# Reviewing a minibinder against the Ebg operon repressor

The target is the Ebg operon repressor from Gammaproteobacteria.

Target sequence: MTDNICFIDFHEPGSGYDAVDIDLARISKEIIDFYINQGVNRIGFIGGEDEPGKADIREVAFAEYGRLKQVVREEDIWRGGFSSSSGYELAKQMLAREDYPKALFVASDSIAIGVLRAIHERGLNIPQDISLISVNDIPTARFTFPPLSTVRIHSEMMGSQGVNLVYEKARDGRALPLLVFVPSKLKLRGTTR

Starting binder: MKYKLKIILKPLSNHDKVFSEEEVTLTPEEIRKYTFSRDSEEFRSSGGSPFLELTLTPDDDDD

Backbone model:
Amino acid sequence: MTDNICFIDFHEPGSGYDAVDIDLARISKEIIDFYINQGVNRIGFIGGEDEPGKADIREVAFAEYGRLKQVVREEDIWRGGFSSSSGYELAKQMLAREDYPKALFVASDSIAIGVLRAIHERGLNIPQDISLISVNDIPTARFTFPPLSTVRIHSEMMGSQGVNLVYEKARDGRALPLLVFVPSKLKLRGTTR
Amino acid sequence: MKYKLKIILKPLSNHDKVFSEEEVTLTPEEIRKYTFSRDSEEFRSSGGSPFLELTLTPDDDDD
């Protein structure tokens, strides 16, 4: 007997609960493919972790798919927190190296805000010297300088789908757990070519 | 008949912890039209990446 619970922004296979999620692994592959289609052969990753020592899904997918496509080096993965201050410090570490990637996958918009600051403080131009794509499309993403290229998450649709799932289960007694992926959309703005 | 919808925001790092909790009582017609979205940026800075847990239970006190 499983409580009528639906997760949003998380799913656990085998749990018996419904979930509505975004396919972060697919999003990560799409960002890599976007860069590859532009002729980029070296992509860096700046991200966060919620549990020490456990890589976020975006980082795992980036490393696996990027290694398969031969566009990722292990030294070009920076990991910290999901914050602007973390993004700022990690980008400064990257820029202090003699050789660093010029195309970045940044795990979230909040991290990207700090990354933008570090690149600007170094006197580099975005996207000409370094480009970046992040995830979430927070309201301020349209107002960064340059405006941030990022993946839009359809949070309202995720909410309504979660409500639909718990209601269907309460009304109809559905036994099988369902996982619904809500599609996302890459919003190309000023941080990409 | 009415239902209690609970919307609970939790950190991915600790599912026993609660960032916030909201409860609303809805009729079936209201449920079909119900929408919400959560900006999780505030909670990321204080406790890590969040997720939502929804529950829906009958509201037997609704008479």
């Amino acid at each position: 007997m499983t409580d009528n619970i639906c997760f949003i922004d998380f799913h656990e296979p085998g749990s018996g609960y419904d979930a509505v999620d975004i396919d972060l692994a697919r999003i990560s592959k799409e960002i890599i493919d976007f860069y590859i289609n532009q002729g980029v052969n070296r992509i860096g990753f700046i991200g966060g972790e919620d549990e020490p020592g456990k890589a976020d899904i975006r980082e795992v997918a980036f490393a696996e798919y990027g290694r398969l496509k031969q566009v990722v080096r292990e030294e070009d993965i920076w990991r910290g927190g999901f914050s602007s201050s973390s993004g700022y410090e990690l980008a400064k570490q990257m820029l202090a190296r003699e050789d660093y990637p010029k195309a970045l996958f940044v795990a979230s918009d909040s991290i990207a805000i700090g990354v933008l600051r570090a690149i600007h403080e170094r006197g580099l131009n975005i996207p000409q010297d370094i480009s970046l794509i992040s995830v979430n499309d927070i309201p301020t993403a349209r107002f960064t300088f340059p405006p941030l290229s990022t993946v839009r998450i359809h949070s309202e649709m995720m909410g309504s789908q979660g409500v639909n799932l718990v209601y269907e289960k309460a009304r109809d007694g559905r036994a099988l757990p369902l996982l619904v992926f809500v599609p996302s959309k890459l919003k190309l703005r000023g941080t990409t070519r | 008949m009415k239902y209690k919808l609970k919307i609970i925001l939790k950190p991915l790092s600790n599912h026993d912890k609660v960032f916030s909790e909201e409860e609303v009582t809805l009729t079936p017609e209201e449920i079909r039209k119900y929408t919400f979205s959560r900006d999780s940026e505030e909670f990321r800075s204080s406790g890590g990446s969040p997720f939502l847990e929804l529950t829906l239970t009958p509201d037997d006190d609704d008479d």

Every structure and binding outcome described here is a computational prediction, not a measurement.

## 1. I31L, R32E, F36Y, S49N

In the binder's first helix, I31 rests on target Y167 and R32 grazes it. In its loops, F36 contacts target I8, G159 and V163, and S49 hydrogen-bonds to target D50. Introducing these mutations leaves predicted affinity about the same, so the starting design remains the incumbent.

N49 hydrogen-bonds to target D50, D56 and R58 and meets F82, while Y36 loses the phenylalanine's packing. Gain and loss may cancel.

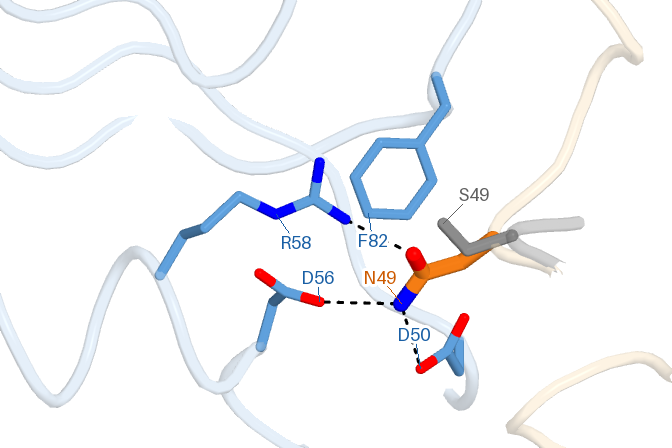
S49N is shown with target D50, D56, R58 and F82, the old side chain gray, the new one orange and target residues blue. In every panel, a dashed line is a polar contact in that particular model; the text follows the consensus of the predictions, so the two can differ.

## 2. L12K, F19L, S46A, P50A

Binder loop residue L12 contacts target F10, and P50 in the third strand brushes target D9. Second-strand F19 and second-helix S46 make no lasting contact. Seemingly, this variant's predicted affinity is higher than the incumbent's, and all four mutations carry forward.

K12 hydrogen-bonds to the backbone of target D9 and lies against D50, so lysine plausibly suits this acidic region. Unmutated binder R38 also gains a backbone hydrogen bond with target S155. No single mutation can be credited.

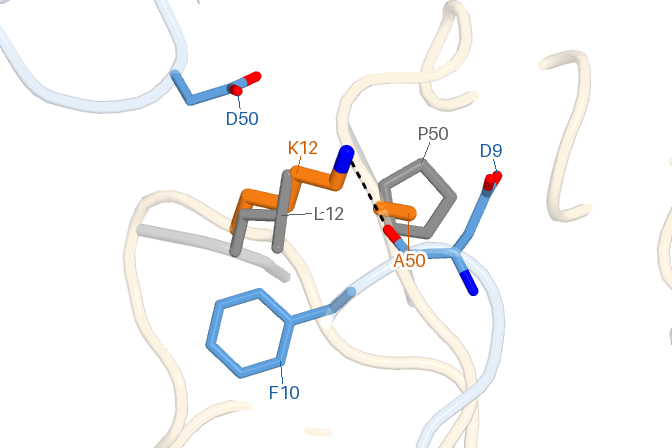
L12K and P50A are shown with target D9, F10 and D50.

## 3. K2N, L19I, R38T, S49N

Besides its backbone bond, binder loop residue R38 contacts target I8, I153, S155 and M158 and forms a salt bridge with D9. Binder S49 meets target D50 and F82, while K2 and L19 lack stable contacts. Set against the incumbent, this variant shows superior predicted binding and replaces it, with all four mutations retained.

T38 gives up the salt bridge but keeps the backbone bond and contact with target I8 and M158; N49 keeps only target F82. Binder I31 gains target V163, and T35 bonds to the backbone of target E156. The smaller threonine may let the loop settle against the target helix, though its effect is not isolated.

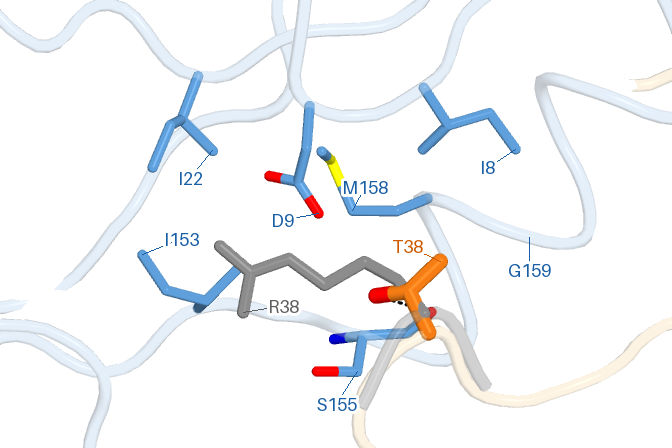
R38T is shown with target I8, D9, I153, S155 and M158.

## 4. R32Q, R44M, A46L, E53L

Binder R32 contacts target Y167, and third-strand E53 lies on target I5 and F7. In the second helix, R44 covers target I138 and P139, and A46 skims target F82. As for these mutations, the binder ends up with worse predicted binding.

Q32 and L53 keep their partners, but L46 disengages and M44 shifts to target N136. Leaving target I138 and P139 may account for the decline.

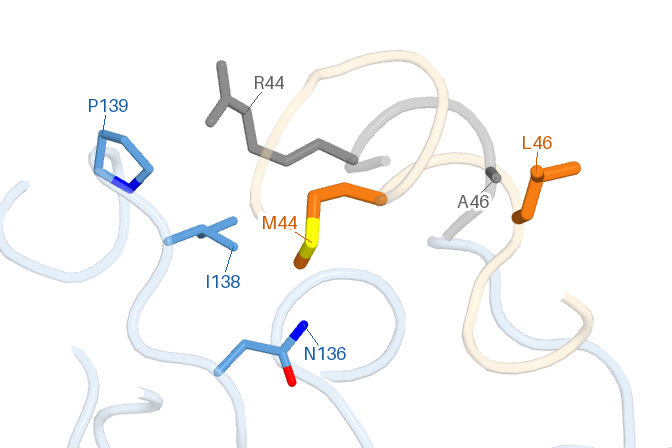
R44M and A46L are shown with target N136, I138 and P139.

## 5. H15Y, D39A, F43W, N49Y

In the binder's loops, H15 contacts target F10, N49 contacts target F82, and D39 grazes target P139 and S155. Second-helix F43 brushes target D9 and N136. Next to the incumbent, this variant is predicted to bind worse.

Y15 holds its contact, and W43 hydrogen-bonds to target D9 and reaches I8, S155 and M158. However, A39 and Y49 disengage, and binder T35 loses its hydrogen bond. The bulky tryptophan may displace the neighbouring loop.

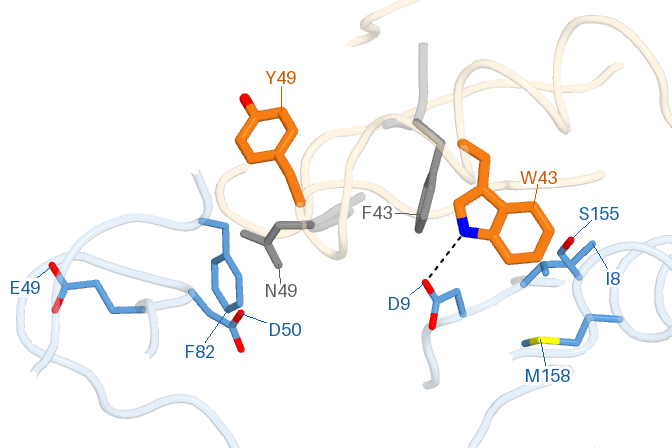
F43W and N49Y are shown with target I8, D9, F82, S155 and M158.

## 6. S13G, R32E, F36Y, R44S

Binder loop residue S13 skims target D50 and E51. R32 contacts target Y167, F36 target G159 and V163, and R44 target I138 and P139. Once these mutations are introduced, the design becomes a weaker binder in the prediction.

G13 and E32 keep similar contacts, but Y36 makes only glancing ones and S44 detaches. Serine is probably too short, and the tyrosine hydroxyl may fit poorly against a nonpolar patch.

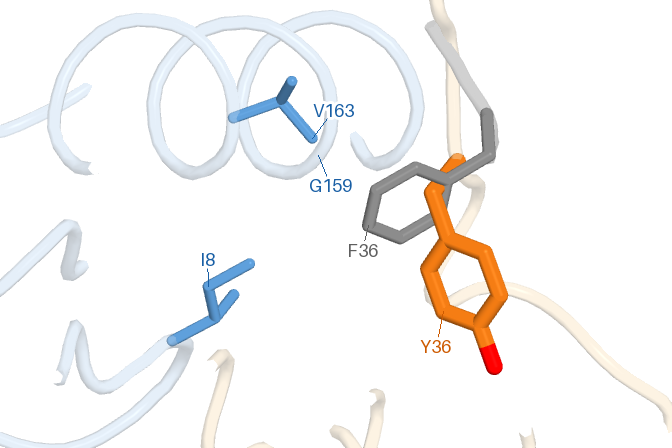
F36Y is shown with target I8, G159 and V163.

## 7. R32F, S37R, D39L, A50L

Binder R32 rests on target Y167. Loop residues S37 and D39 touch lightly around target S155, and A50 grazes target D9. Introducing these mutations sharply lowers predicted affinity.

F32 leaves target Y167, R37 and L39 lose contact, and L50 stays marginal. Binder T35 also loses its hold on target E156 and S160. The replaced polar residues may help shape this loop despite contacting little themselves.

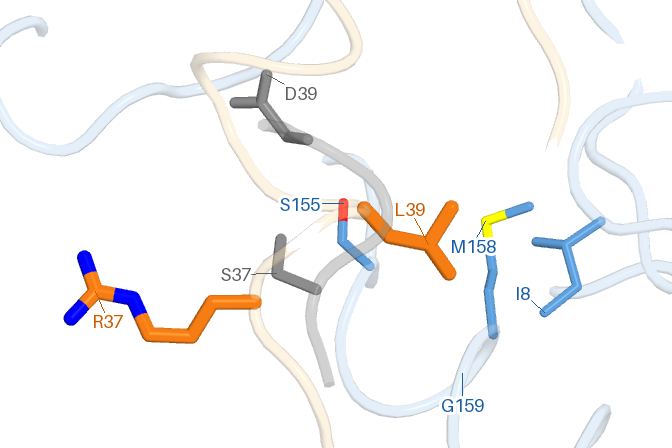
D39L and S37R are shown with target I8, S155, M158 and G159, with the old binder overlaid on the new pose.

## 8. R32E, S37A, D39N, N49H

Binder R32 and N49 contact target Y167 and F82, respectively, while S37 and D39 brush target S155. Seemingly, this variant's predicted affinity is lower than the incumbent's.

H49 adds a hydrogen bond to target D50, and N39 settles on target S155. Elsewhere, binder I31 loses target V163 and R44 loses target P139. These nonpolar losses may outweigh the gains.

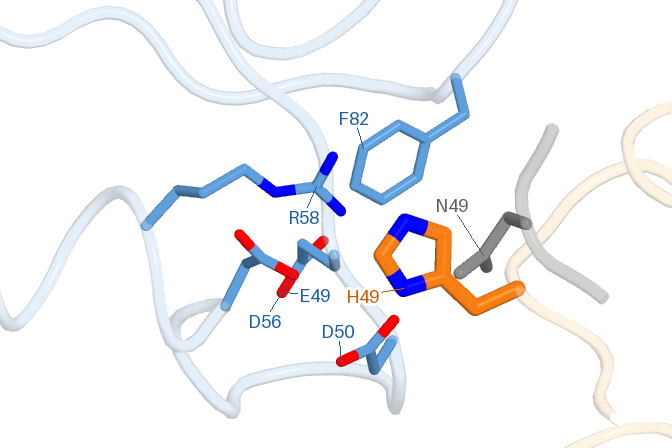
N49H is shown with target D50, R58 and F82.

## 9. P28F, I31M, T38M, G47L

In the binder's first helix, P28 grazes target Y167, and I31 contacts target V163 and Y167. T38 pairs with the backbone of target S155, and loop residue G47 skims target F82, S108 and S110. Set against the incumbent, this variant shows far inferior predicted binding.

F28 spreads over target Y167, A170 and R171, L47 reaches target D9, N136 and I153, and M38 still bonds to target S155. Yet M31 loses target V163, binder Y3 loses target Y167, and T35 loses its hydrogen bond. Added bulk probably disturbs the existing fit.

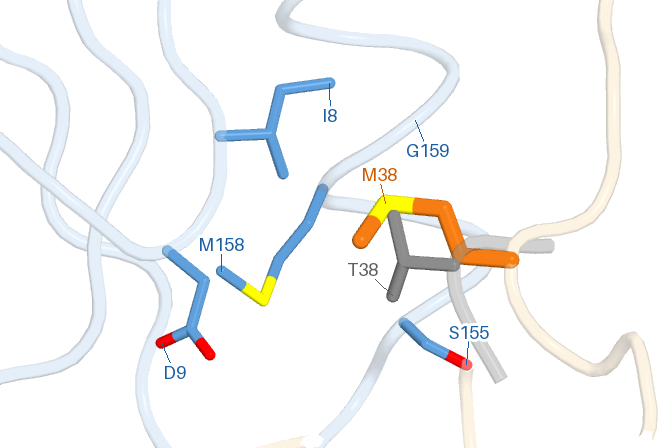
T38M is shown with target I8, S155 and M158.

## 10. S13K, H15L, R44W, G48Q

Binder H15 contacts target F10, and R44 covers target I138 and P139. In the loops, S13 brushes target D50 and E51, and G48 target N136. As for these mutations, the binder ends up with much worse predicted binding.

W44 keeps both partners and K13 and Q48 stay peripheral, but L15 disengages and binder T38 loses target I8. The contacts do not readily explain so large a drop.

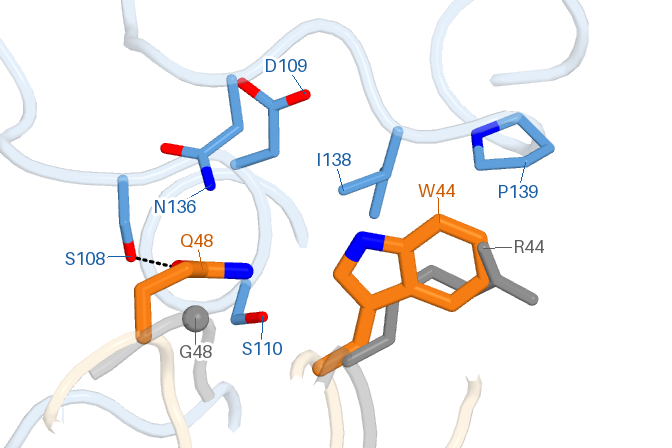
R44W and G48Q are shown with target N136, I138 and P139.

## 11. L5M, I31V, R32L, L54F

Binder L54, in the third strand, pairs with the backbone of target C6 and nestles against I8, G162 and V163. First-strand L5 grazes target V163 and V166, I31 contacts target V163 and Y167, and R32 shares the latter. Next to the incumbent, this variant is predicted to bind far worse.

F54 keeps the pairing, M5 reaches target V163, and L32 holds its contact. However, V31 loses target V163 and binder T35 loses its hydrogen bond. Phenylalanine may overfill the space beside the target helix.

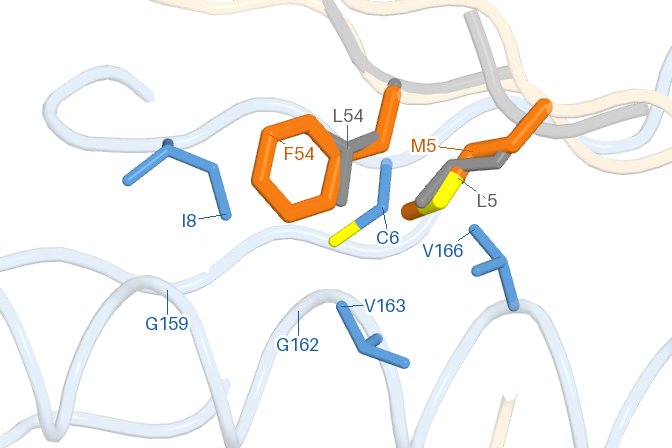
L54F and L5M are shown with target C6, I8, G162, V163 and V166.

## 12. P28D, I31V, N49V, T55N

Binder P28 skims target Y167, I31 contacts target V163 and Y167, and N49 meets target F82. Third-strand T55 brushes target N4 and I5. Once these mutations are introduced, the design is expected to be a weaker binder.

D28 hydrogen-bonds to target Y167, V49 keeps its partner, and N55 rests on target I5. V31 again misses target V163, possibly because it is shorter. Binder T38 and R44 also lose target I8 and I138, respectively.

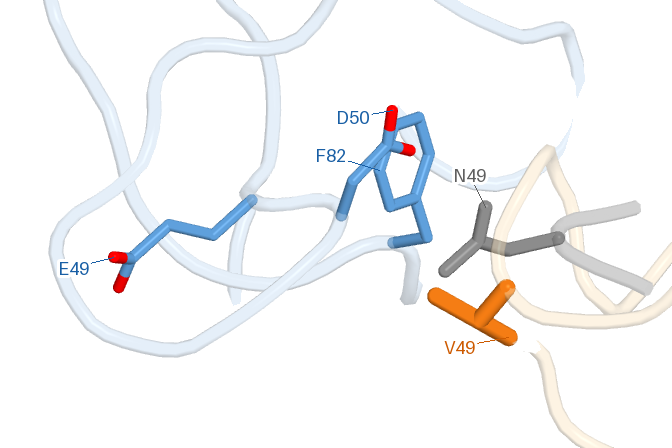
N49V is shown with target E49, D50 and F82.

## 13. S37P, A50P, F51I, E53Q

Along the binder's third strand, A50 grazes target D9, F51 covers target F7, D9 and F10, and E53 contacts target I5 and F7. S37 skims target S155 and E156. Introducing these mutations lowers predicted affinity.

P37 and Q53 keep similar contacts, but P50 and I51 lose target D9, as does the hydrogen bond from binder K12. Isoleucine may cover this surface less well than a flat ring, and the prolines may constrain the backbone.

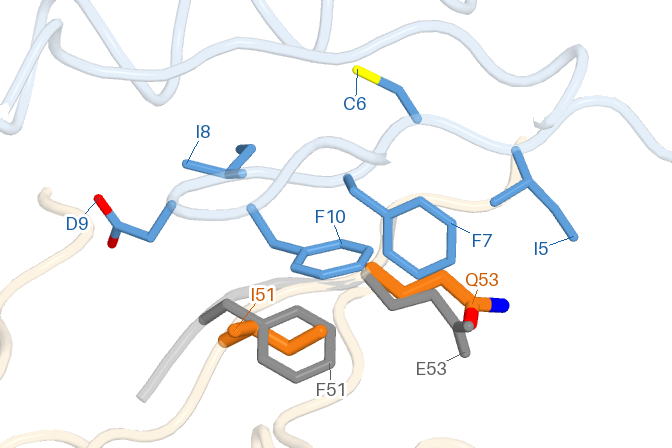
F51I and E53Q are shown with target I5, F7, D9 and F10.

## 14. Y3V, S13K, I31W, A50D

Binder Y3, in the first strand, contacts target Y167 and A170, and I31 contacts target V163 and Y167. S13 brushes target D50 and E51, and A50 target D9. Seemingly, this variant's predicted affinity is far lower than the incumbent's.

W31 keeps both partners and K13 meets target E51, but V3 disengages and binder R32 loses target Y167. Uncovering that tyrosine is a likely cost, and binder D50 may repel target D9.

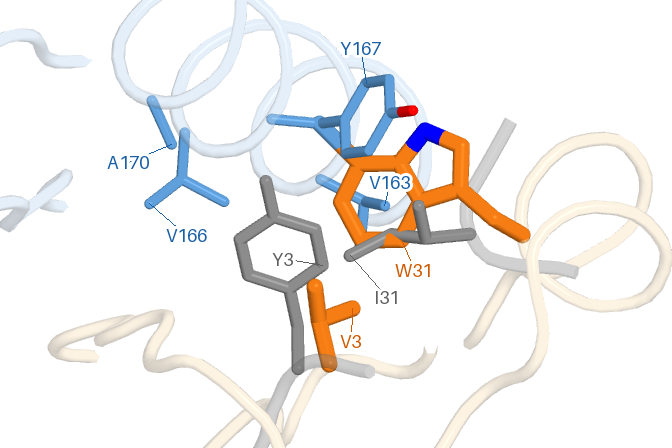
I31W and Y3V are shown with target V163, Y167 and A170.

## 15. K12Q, S13N, P28I, F36S

Binder K12 bonds to the backbone of target D9, and F36 lies on target G159 and V163. S13 grazes target D50 and E51, and P28 target Y167. Set against the incumbent, this variant shows far inferior modelled binding.

Q12 keeps the bond, N13 adds one to the backbone of target D50, and I28 rests on target Y167. S36 detaches, and binder Y3, I31 and T35 each lose a contact, suggesting that the ring helps seat this side of the binder.

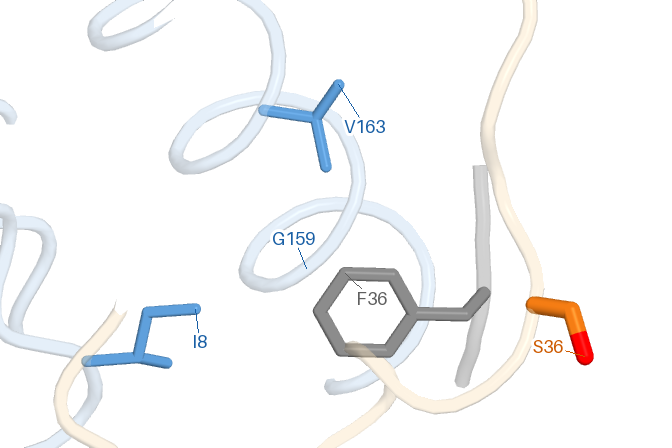
F36S is shown with target I8, G159 and V163.

## 16. I31L, T35S, F36Y, T38R

Binder I31 and F36 share target V163, while loop residues T35 and T38 bond to the backbones of target E156 and S155, respectively. As for these mutations, the binder ends up with worse computed binding.

L31 keeps its partners and R38 forms a salt bridge with target D9, but both backbone bonds disappear, and S35 and Y36 touch only lightly. The charge pair apparently cannot replace a closely fitted loop.

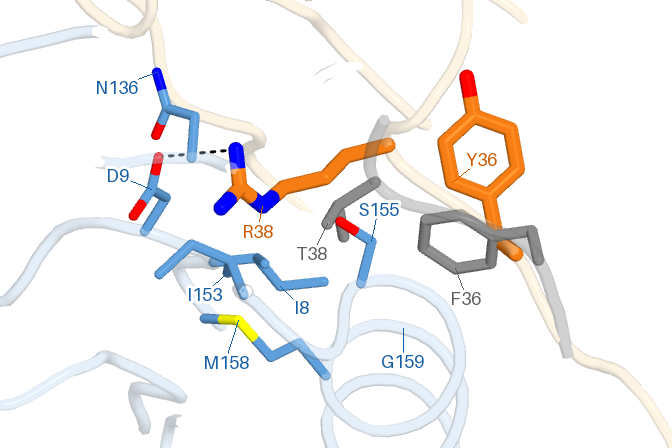
T38R and F36Y are shown with target D9, I153, S155 and G159.

## 17. T38R, R44A, A46K, E53Q

Binder T38 engages target I8, S155 and M158, and R44 covers target I138 and P139. A46 skims target F82, and E53 contacts target I5 and F7. Next to the incumbent, this variant is predicted to bind worse.

Q53 keeps its partners, but R38 only grazes target S155, A44 only brushes target S110, and K46 disengages. Lost packing at binder positions 38 and 44 is the likely reason.

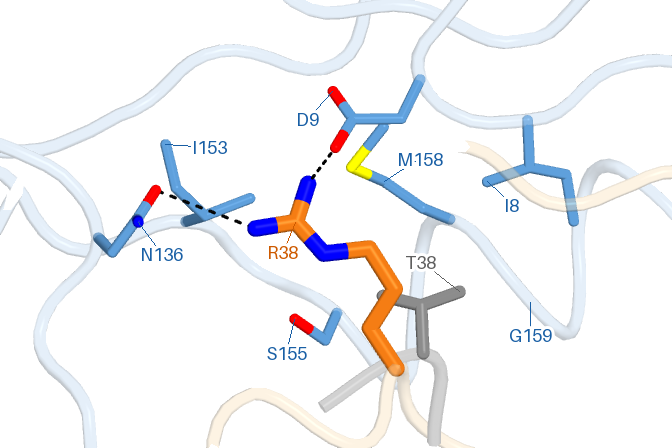
T38R is shown with target I8, D9, S155 and M158.

## 18. K12Y, D39N, N49S, F51I

Binder K12 bonds to the backbone of target D9, and F51 covers target F7, D9 and F10. N49 meets target F82, and D39 skims target P139 and S155. Once these mutations are introduced, the design is predicted to become a much weaker binder.

Y12 lies on target F10 and D50, and S49 trades target F82 for a hydrogen bond to D50. Neither Y12 nor I51 holds target D9, and binder T38 loses its packing and backbone bond. These combined losses may explain the drop.

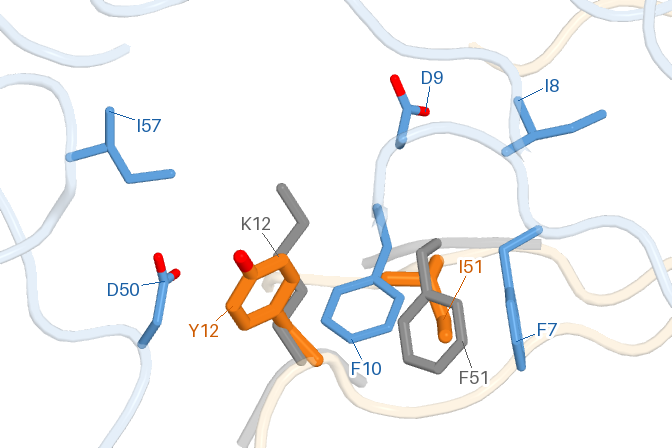
F51I and K12Y are shown with target F7, D9, F10 and D50.

## What the predictions favor

The best design overall is variant 3, which carries K2N, L12K, F19I, R38T, S46A, S49N and P50A. It is predicted to bind better than the start, and its interface is modelled with confidence.

Final binder: MNYKLKIILKPKSNHDKVISEEEVTLTPEEIRKYTFSTDSEEFRSAGGNAFLELTLTPDDDDD

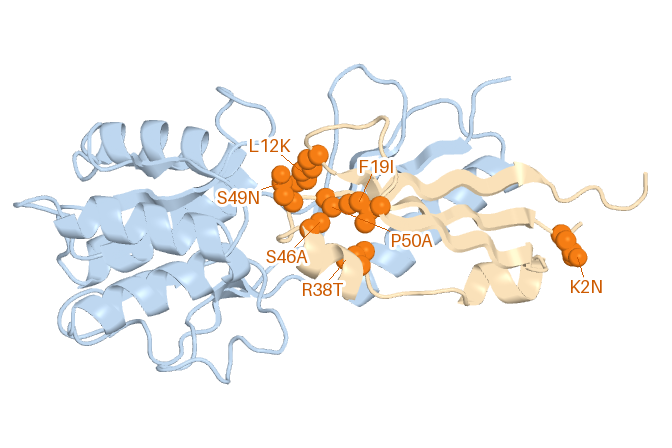
The final complex is shown with the target pale blue, the binder pale orange and side chains that differ from the start as orange spheres.

Every variant combines mutations, so preferences at single positions are inferences. The predictions favor a binder strand whose L52, L54 and L56 pair with the backbones of target I8, C6 and N4. Beside it, they favor aromatic F51 over target F7, D9 and F10, H15 against target F10, and a hydrogen-bond donor such as K12 for the backbone of target D9.

Along the target helix, they favor closely fitted nonpolar surfaces: binder F36 on target G159 and V163, I31 on target V163 and Y167, and Y3 on target Y167 and A170. Compact threonines at binder positions 35 and 38 bond to the backbone at the start of that helix. The long binder R44 covers target I138 and P139, and N49 meets target F82.

The predictions disfavor variants that shrink binder Y3, F36, R44 or F51, enlarge T38 or L54, or replace loop glycines G47 and G48. New hydrogen bonds or salt bridges generally do not compensate for disturbing the binder loop from T35 to T38.